Target, a fucolectin tachylectin-4 pentraxin-1 domain-containing protein from Clupeocephala: KNKMEGLSYLFLLLENLALKGTAVQSTTYYSWGAANAIDGIRYAPGTASFCSITLNQLNPWWRLDLLDYYYIYKVTITNRADCCPERITGVEIRIGNSLENNGNNNPRCAVVTSPLPAGSTVSFSCGGMEGRYVNMYLPDIQMYLTLCEVEVYGVHCQ

Starting design, a 65-residue minibinder: GPLPVTIEVSDNQLFIKYPENPNSDELQQIIDAVKEKADDVDDDDEMDKDLLDIAIDILQRMKAQ

In silico complex, binder last:
């Protein structure tokens, strides 16, 4: 709550918090590292893809550290455009403050329950869940976890 | 009389101006004004709707205190 003489203000700026964060993932396919998913590019045509990709492993995960604590209202995922759109089916979006089990035990915001079209961008409402860490996790699934952009929208905790 | 509330939303920003130290009833009036603004925003303005929804949540938390 901000104040001026006789008045109060509520000011909100909704920015992609992921751009200021850091990312790691369970394993890395060639040069397709975790940071590619937070480089601000939703779609990269052709062979110059800007996606994060794990190895084809069981229980793959990707974790974003927002570097501070936020109430998270929306998470957006951009699916790979040139192939392999099924790779994110079953992904759980987990939000919380714990690094236990690499952050994969944090509360679940949403699940990608149906196949998303190649190149699509889909948003998931997270209802103000408190978190510093945002995980994309495929439990009990063997897959190349592939994320071409992850966006996180929320407000700083006070 | 009606509580003077100003709501400006555009370009990923929301600014709500209201009289200081609102009581619970006044907070509800502010919440209702934000809800009315949210009803008026174009469905294509997804970020504007998100900002207004977040503001409603924050104001409801303030009212609950």
């Amino acid at each position: 709550k901000n104040k001026m003489e006789g008045l109060s203000y509520l000011f909100l700026l909704l920015e992609n918090l992921a751009l200021k964060g850091t990312a790691v993932q369970s394993t890395t396919y060639y040069s397709w590292g975790a940071a590619n998913a937070i480089d601000g590019i939703r779609y990269a045509p052709g062979t110059a893809s800007f996606c994060s990709i794990t190895l084809n492993q069981l229980n793959p995960w990707w974790r974003l550290d927002l570097l501070d604590y936020y109430y998270i209202y929306k998470v957006t995922i951009t699916n790979r455009a040139d192939c392999c759109p099924e790779r994110i089916t079953g992904v759980e979006i987990r939000i919380g403050n714990s690094l236990e089990n690499n952050g994969n035990n944090n509360p679940r915001c949403a699940v990608v329950t149906s196949p998303l079209p190649a190149g699509s961008t889909v948003s998931f409402s997270c209802g103000g869940m408190e978190g510093r860490y945002v995980n994309m996790y495929l439990p009990d699934i063997q897959m190349y976890l592939t994320l071409c952009e992850v966006e996180v929208y929320g407000v700083h905790c006070q | 009389g009606p509580l003077p509330v100003t709501i400006e939303v555009s370009d990923n920003q929301l600014f709500i101006k209201y009289p200081e130290n609102p009581n619970s009833d006044e907070l509800q009036q502010i919440i209702d004004a934000v809800k009315e603004k949210a009803d008026d925003v174009d469905d294509d303005d997804e970020m504007d709707k998100d900002l207004l929804d977040i503001a409603i949540d924050i104001l409801q938390r303030m009212k609950a205190q």

The site centres on target residues G6 to L14, mostly a strand, with which the binder's second strand pairs through backbone hydrogen bonds. The binder's second helix covers target L10, L12 and L14 and reaches target Y73, K74 and Y153. All structures and binding effects here are computed, and only experiments could confirm them.

Each variant is built on, and compared with, the best design so far, called the template. Residues belong to the binder unless marked as the target's.

Is the L14I/I58E variant predicted to be the better binder?

Result: No, it is predicted to be comparable, and the template stays. I14 keeps the backbone hydrogen bond and packing with target L12. On the helix, E58 still touches target L12 but leaves target L10. New contacts elsewhere, including R61 against target Y71, may offset that loss.

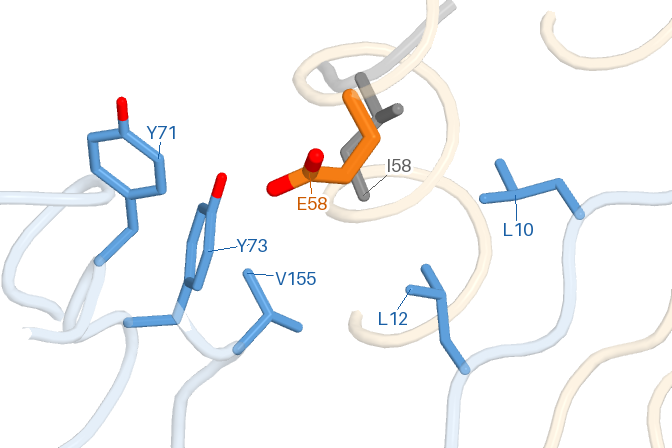
I58E near target L10, L12, Y71, Y73 and V155, with the old side chain gray, the new one orange and target residues blue. These views use one predicted model apiece and draw its polar contacts as dashes; the description keeps to bonds found in a majority of the models.

Can I order I16H/R61N without worrying about losing binding?

Result: No, predicted binding drops sharply, and no reliable bound arrangement emerges. In the template, I16 lies against target L10, while R61 only grazes the target. A polar histidine facing that leucine is the likelier cause, though the mutations are not tested apart.

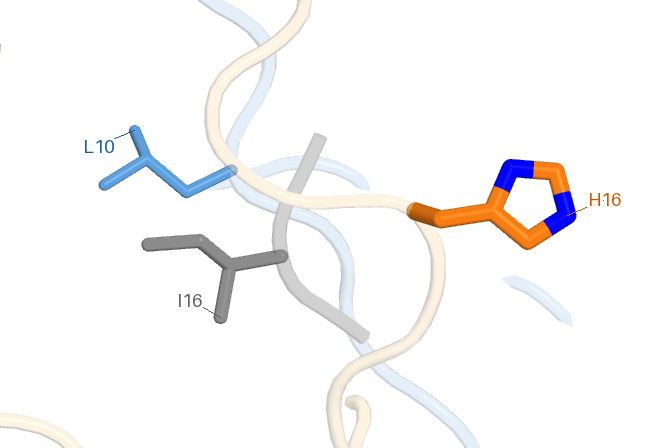
I16H beside target L10, with the variant laid onto the template's pose.

Would A55Y/I58W be a gain or a loss for binding?

Result: A large predicted loss, with no dependable model of the complex. Both helix positions face target L10 and L12, which A55 brushes and I58 rests on. Two bulky aromatic rings probably overfill this space.

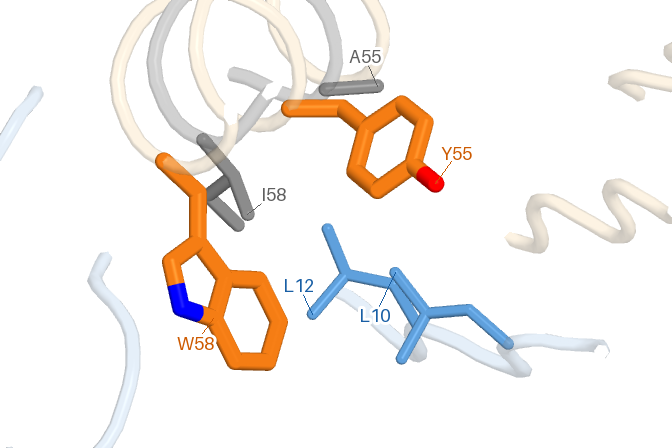
I58W and A55Y with target L10 and L12.

Might the I16E/L51F variant be expected to bind more poorly?

Result: Yes, far poorer binding is expected, and the binder cannot be placed with confidence. The template's I16 covers target L10, and its L51 covers target L12 and L14. Burying a charge among leucines is costly, and a rigid phenyl ring may fit badly, so either mutation could be responsible.

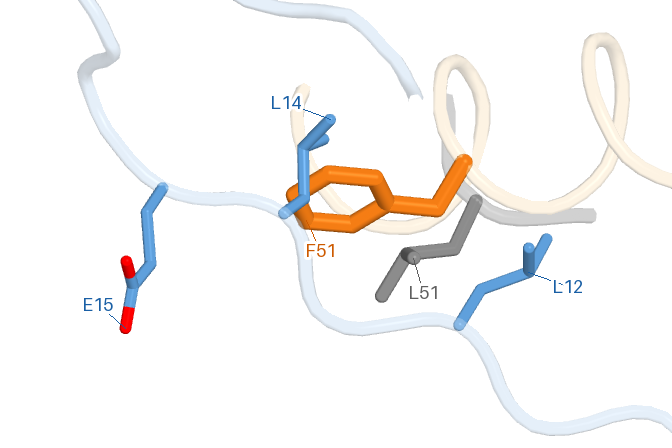
L51F near target L12, L14 and E15, overlaid on the template's pose.

Is L14Y/I16V predicted to improve on the template?

Result: No, it is predicted to be much worse, and its position on the target is uncertain. In the template, these strand residues hydrogen-bond to and pack against target L12 and L10, respectively. Tyrosine adds bulk and a hydroxyl, plausibly a greater disturbance than valine's loss of one carbon.

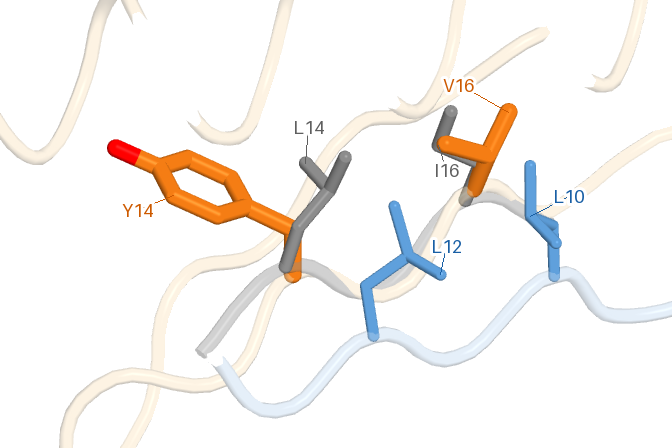
I16V and L14Y with target L10 and L12, overlaid on the template's pose.

Can I make L14Q/D57S and expect to keep binding?

Result: No, predicted binding falls steeply, leaving no trustworthy pose. Glutamine puts a polar amide where L14 meets target L12. Serine is probably too short to reproduce the hydrogen bond and packing between the helix's D57 and target Y73.

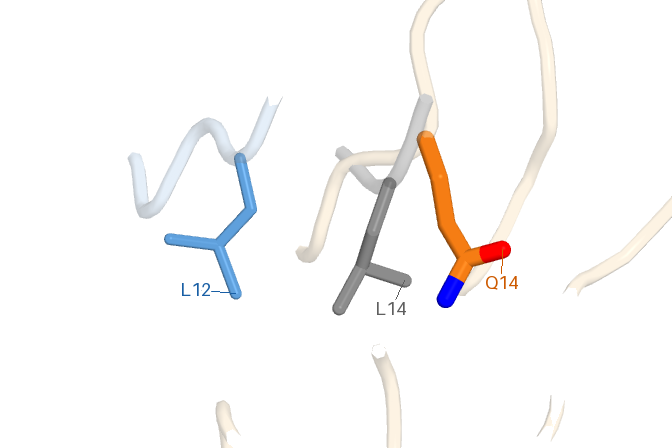
L14Q beside target L12, overlaid on the template's pose.

Would E20A/M47S help or hurt binding?

Result: It is predicted to help, and this variant becomes the template. In the loop after the strand, A20 keeps the backbone hydrogen bond to target G6 and the packing on target G6 and L7, so glutamate seems unnecessary. On the helix, S47 gives up methionine's contact with target Y153 and only skims target L14. These contacts do not explain the gain.

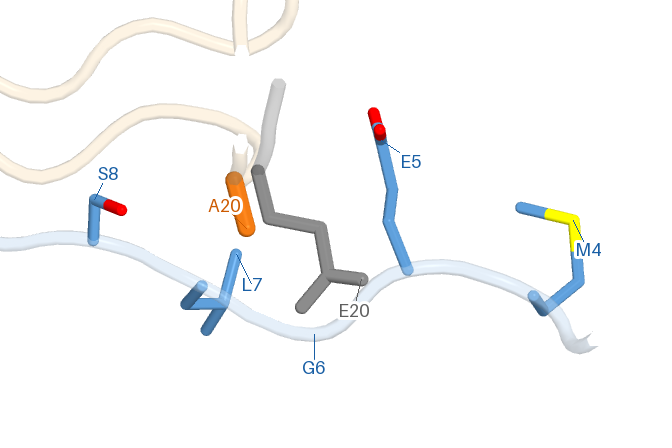
E20A alongside target M4, E5, G6, L7 and S8.

Might I16V/I58L be expected to weaken binding?

Result: No, it is predicted to bind better, and both mutations join the template. V16 keeps its backbone bond to target L10 but loses the side-chain packing. L58 trades target L10 for target Y71 while staying on target L12 and V155, so leucine's shape may suit this patch better. Valine's acceptability here also points toward L14Y as the problem in the earlier pairing.

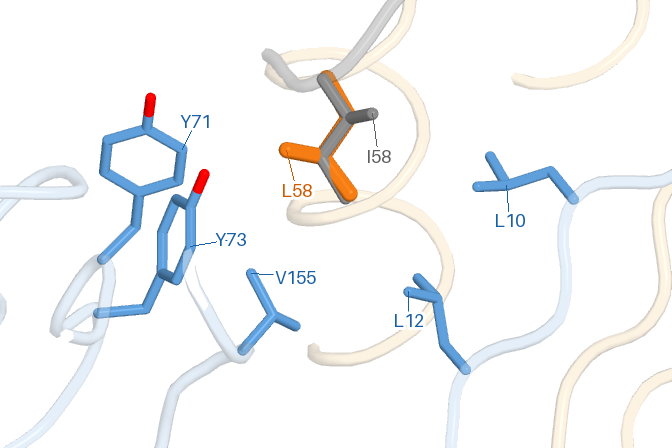
I58L among target L10, L12, Y71, Y73 and V155.

Is the D50K/L51Y variant predicted to be the stronger binder?

Result: No, it is predicted to be far weaker. D50 forms a salt bridge with target K74, and lysine replaces that attraction with neighbouring positive charges. Y51 keeps the packing on target L12 and L14 and hydrogen-bonds to the latter's backbone, but N12 loses its own backbone bond there. Repulsion and disturbed strand pairing may both contribute.

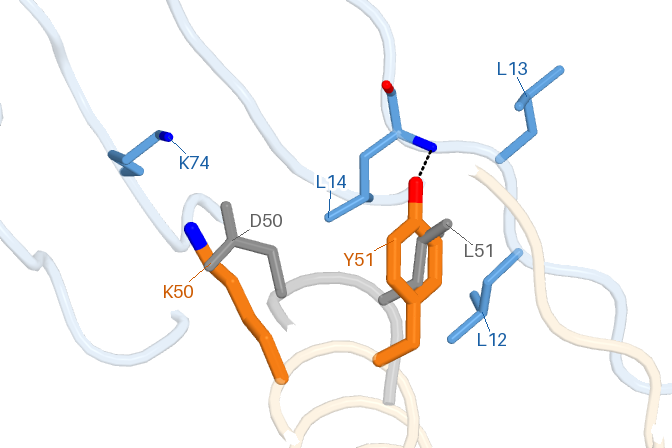
L51Y and D50K with target L12, L13, L14 and K74.

Can I order L14T/L58V without risking binding?

Result: No, a large drop is predicted, and the binder shifts along the target strand. Position 14 now pairs with target L14 instead of L12, and V16 with target L12 instead of L10, while N12 loses its backbone bond. V58 exchanges target Y71 for Y73. The two leucines may help hold the strands in register.

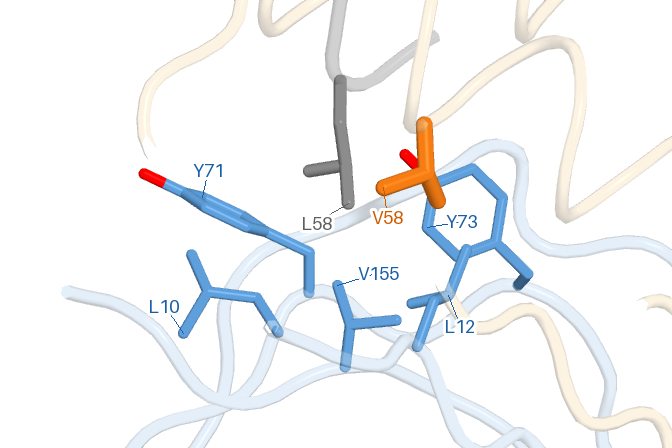
L58V with target L10, L12, Y71, Y73 and V155.

Would K17F/Y18E be a gain or a loss?

Result: A large computed loss, without a convincing bound structure. On the template's strand, K17 lies against target Y9, while Y18 pairs with target S8 and packs on target S8 and Y9. Glutamate lacks tyrosine's broad packing surface, although F17 may share the blame.

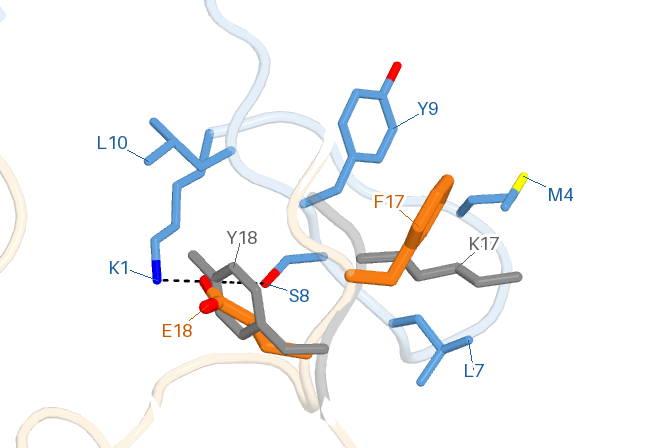
Y18E and K17F near target L7, S8, Y9 and L10.

Might K17R/L51M be expected to bind the target more poorly?

Result: Yes, much poorer binding is expected. R17 contacts target L7 in place of Y9, M51 stays on target L12 and L14, and I54 gains contact with target L14. Such modest changes do not account for so large an effect from two conservative mutations.

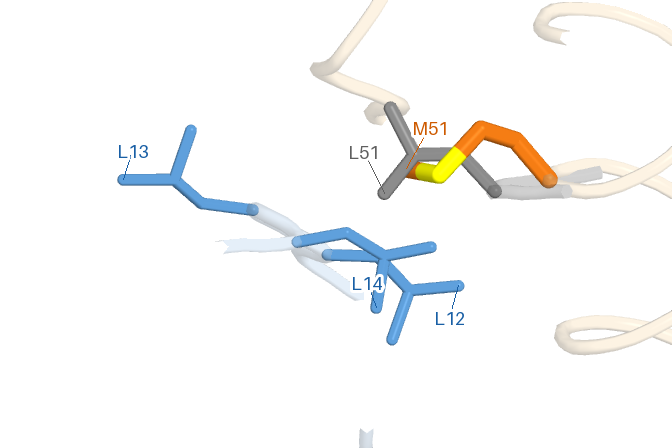
L51M beside target L12, L13 and L14.

Is S10R/K63R predicted to bind better than the template?

Result: No, it is predicted to bind worse. Position 10 on the first strand and position 63 on the second helix make no lasting contact with the target before or after mutation, so the interface offers no explanation.

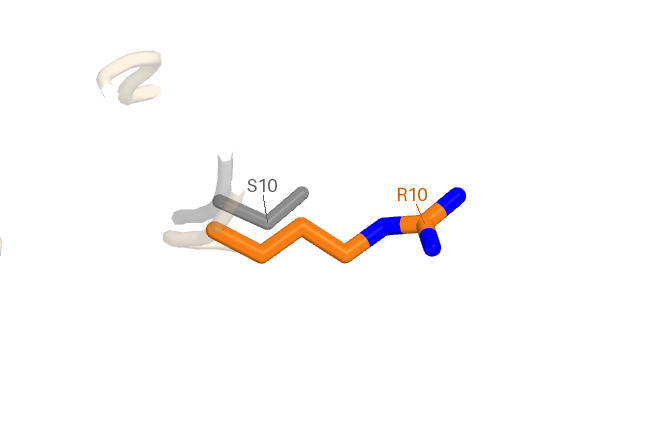
S10R, with no target residue close enough to be drawn.

Can I introduce Q13M/K17R/D57T/R61Y without losing binding?

Result: No, binding is predicted to fall a long way. M13 keeps glutamine's contacts with target F11 and L13, and R17 again moves from target Y9 to L7. T57 loses the hydrogen bond and packing with target Y73. Y61 loses arginine's packing on target Y71 and its hydrogen bond to the backbone of target G128. Releasing this end of the helix probably hurts, but K17R also appears in an earlier large loss.

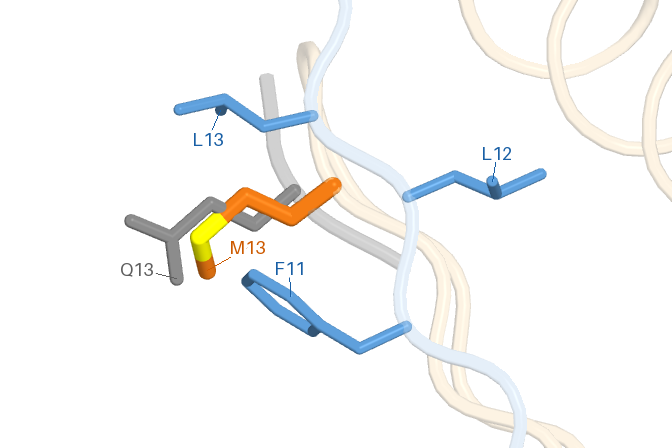
Q13M next to target F11, L12 and L13.

Would D57L/R61N strengthen or weaken binding?

Result: It is predicted to weaken it greatly. L57 only grazes target G128 and N61 hardly reaches target Y71, so the hydrogen bonds to target Y73 and G128 are gone. Leucine's side chain cannot hydrogen-bond, and asparagine lacks arginine's reach. With the strand unmutated, this supports a role for the D57 and R61 pair.

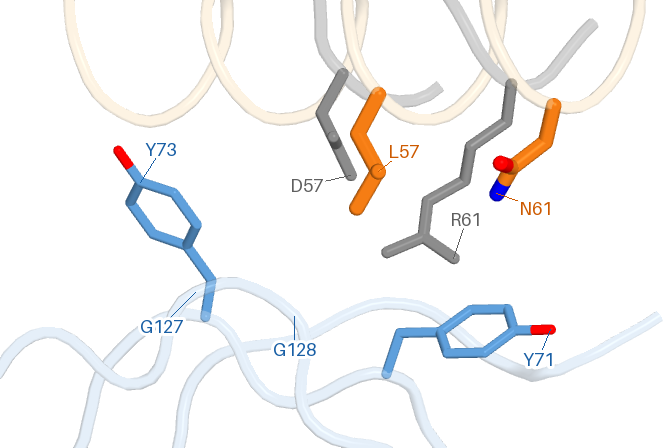
R61N and D57L with target Y71, Y73, G127 and G128.

Might the N12R/P19A variant be expected to bind less well?

Result: No, similar binding is expected, and the template is kept. In the loop, R12 retains the backbone pairing with target L14 and adds packing and another hydrogen bond there, to no evident net benefit. A19, like proline, only brushes target G6, L7 and S8.

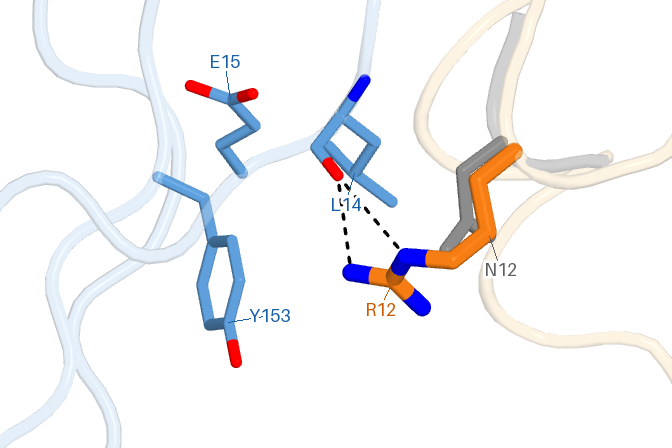
N12R near target L14, E15 and Y153.

Is the F15M/D50G variant predicted to be the better binder?

Result: No, it is predicted to be worse. M15 touches target Y9 where F15 touches target F11. G50 gives up the salt bridge to target K74 with nothing in its place, and glycine may also loosen the helix. In addition, N12 loses its backbone bond to target L14, and L51 comes off target L12.

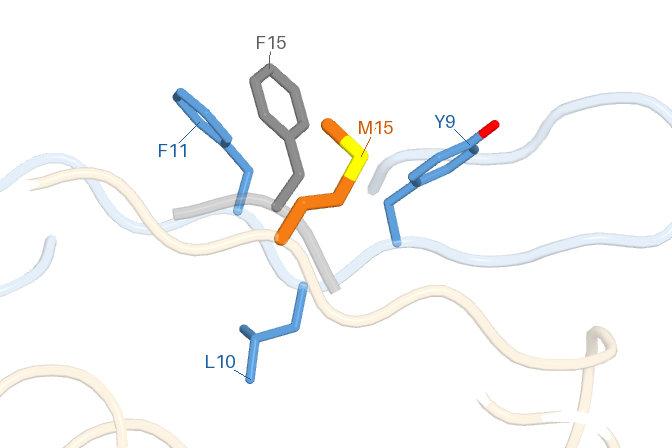
F15M beside target Y9, L10 and F11.

Can I order T6D/F15R/D50M/L59F without worrying about losing binding?

Result: Yes, binding is predicted to improve, and all four mutations enter the template. M50 replaces the salt bridge with packing against target L14, Y73, K74 and Y153. F59 rests on target L10, which L59 scarcely reaches, while L58 gains target L10 and I54 gains target V155. R15 keeps the contact with target F11, and position 6 stays off the interface. Broader nonpolar coverage is a plausible cause, though no mutation is tested alone.

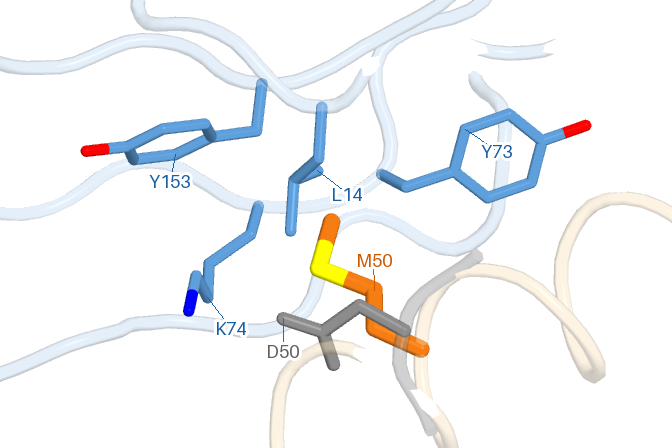
D50M among target L14, Y73, K74 and Y153.

Would Y18R/A55G be a gain or a loss for binding?

Result: A large predicted loss. R18 keeps the backbone bond to target S8 but loses the ring's packing on target S8 and Y9, and A20 stops packing on target G6 and L7. G55, like alanine, makes only glancing contact with target L10 and L12, but may destabilize the helix. Both variants that replace Y18 fare badly, suggesting that its ring matters.

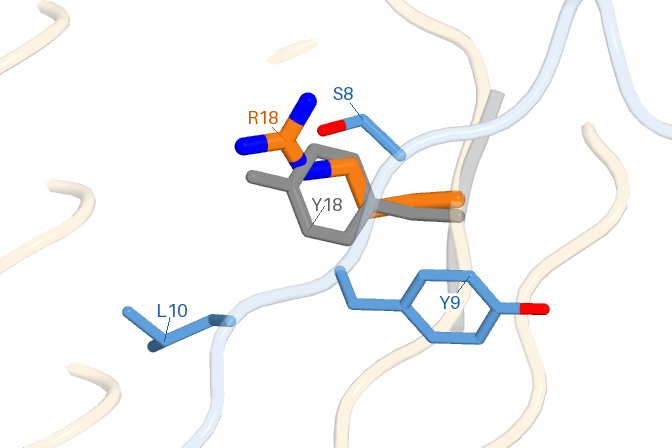
Y18R alongside target S8, Y9 and L10.

The best design overall carries T6D, F15R, I16V, E20A, M47S, D50M, I58L and L59F. It is predicted to bind far better than the start, with a confidently modelled interface.

Final sequence: GPLPVDIEVSDNQLRVKYPANPNSDELQQIIDAVKEKADDVDDDDESDKMLLDIAIDLFQRMKAQ

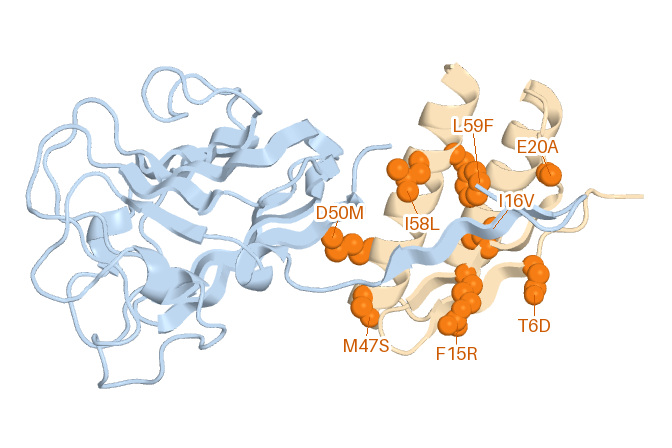
The whole final complex, with the target pale blue, the binder pale orange and side chains that differ from the start as orange spheres.

The predictions favor a binder that pairs with the target strand and covers the neighbouring leucines with a helix. The backbones of positions 12, 14, 16, 18 and 20 bond to target L14, L12, L10, S8 and G6, respectively. Side-chain preferences are inferred, since mutations always come in groups: leucine or isoleucine at 14, valine or isoleucine at 16, lysine at 17 and tyrosine at 18, with alanine sufficient at 20.

On the helix, the predictions favor nonpolar M50, L51, I54, L58 and F59 around a small A55, with D57 and R61 supplying hydrogen bonds to target Y73 and G128. They argue against polar or bulky residues at 14 and 16, large rings at 55 and 58 together, lysine or glycine at 50, and replacing Y18, L51 or the D57 and R61 pair.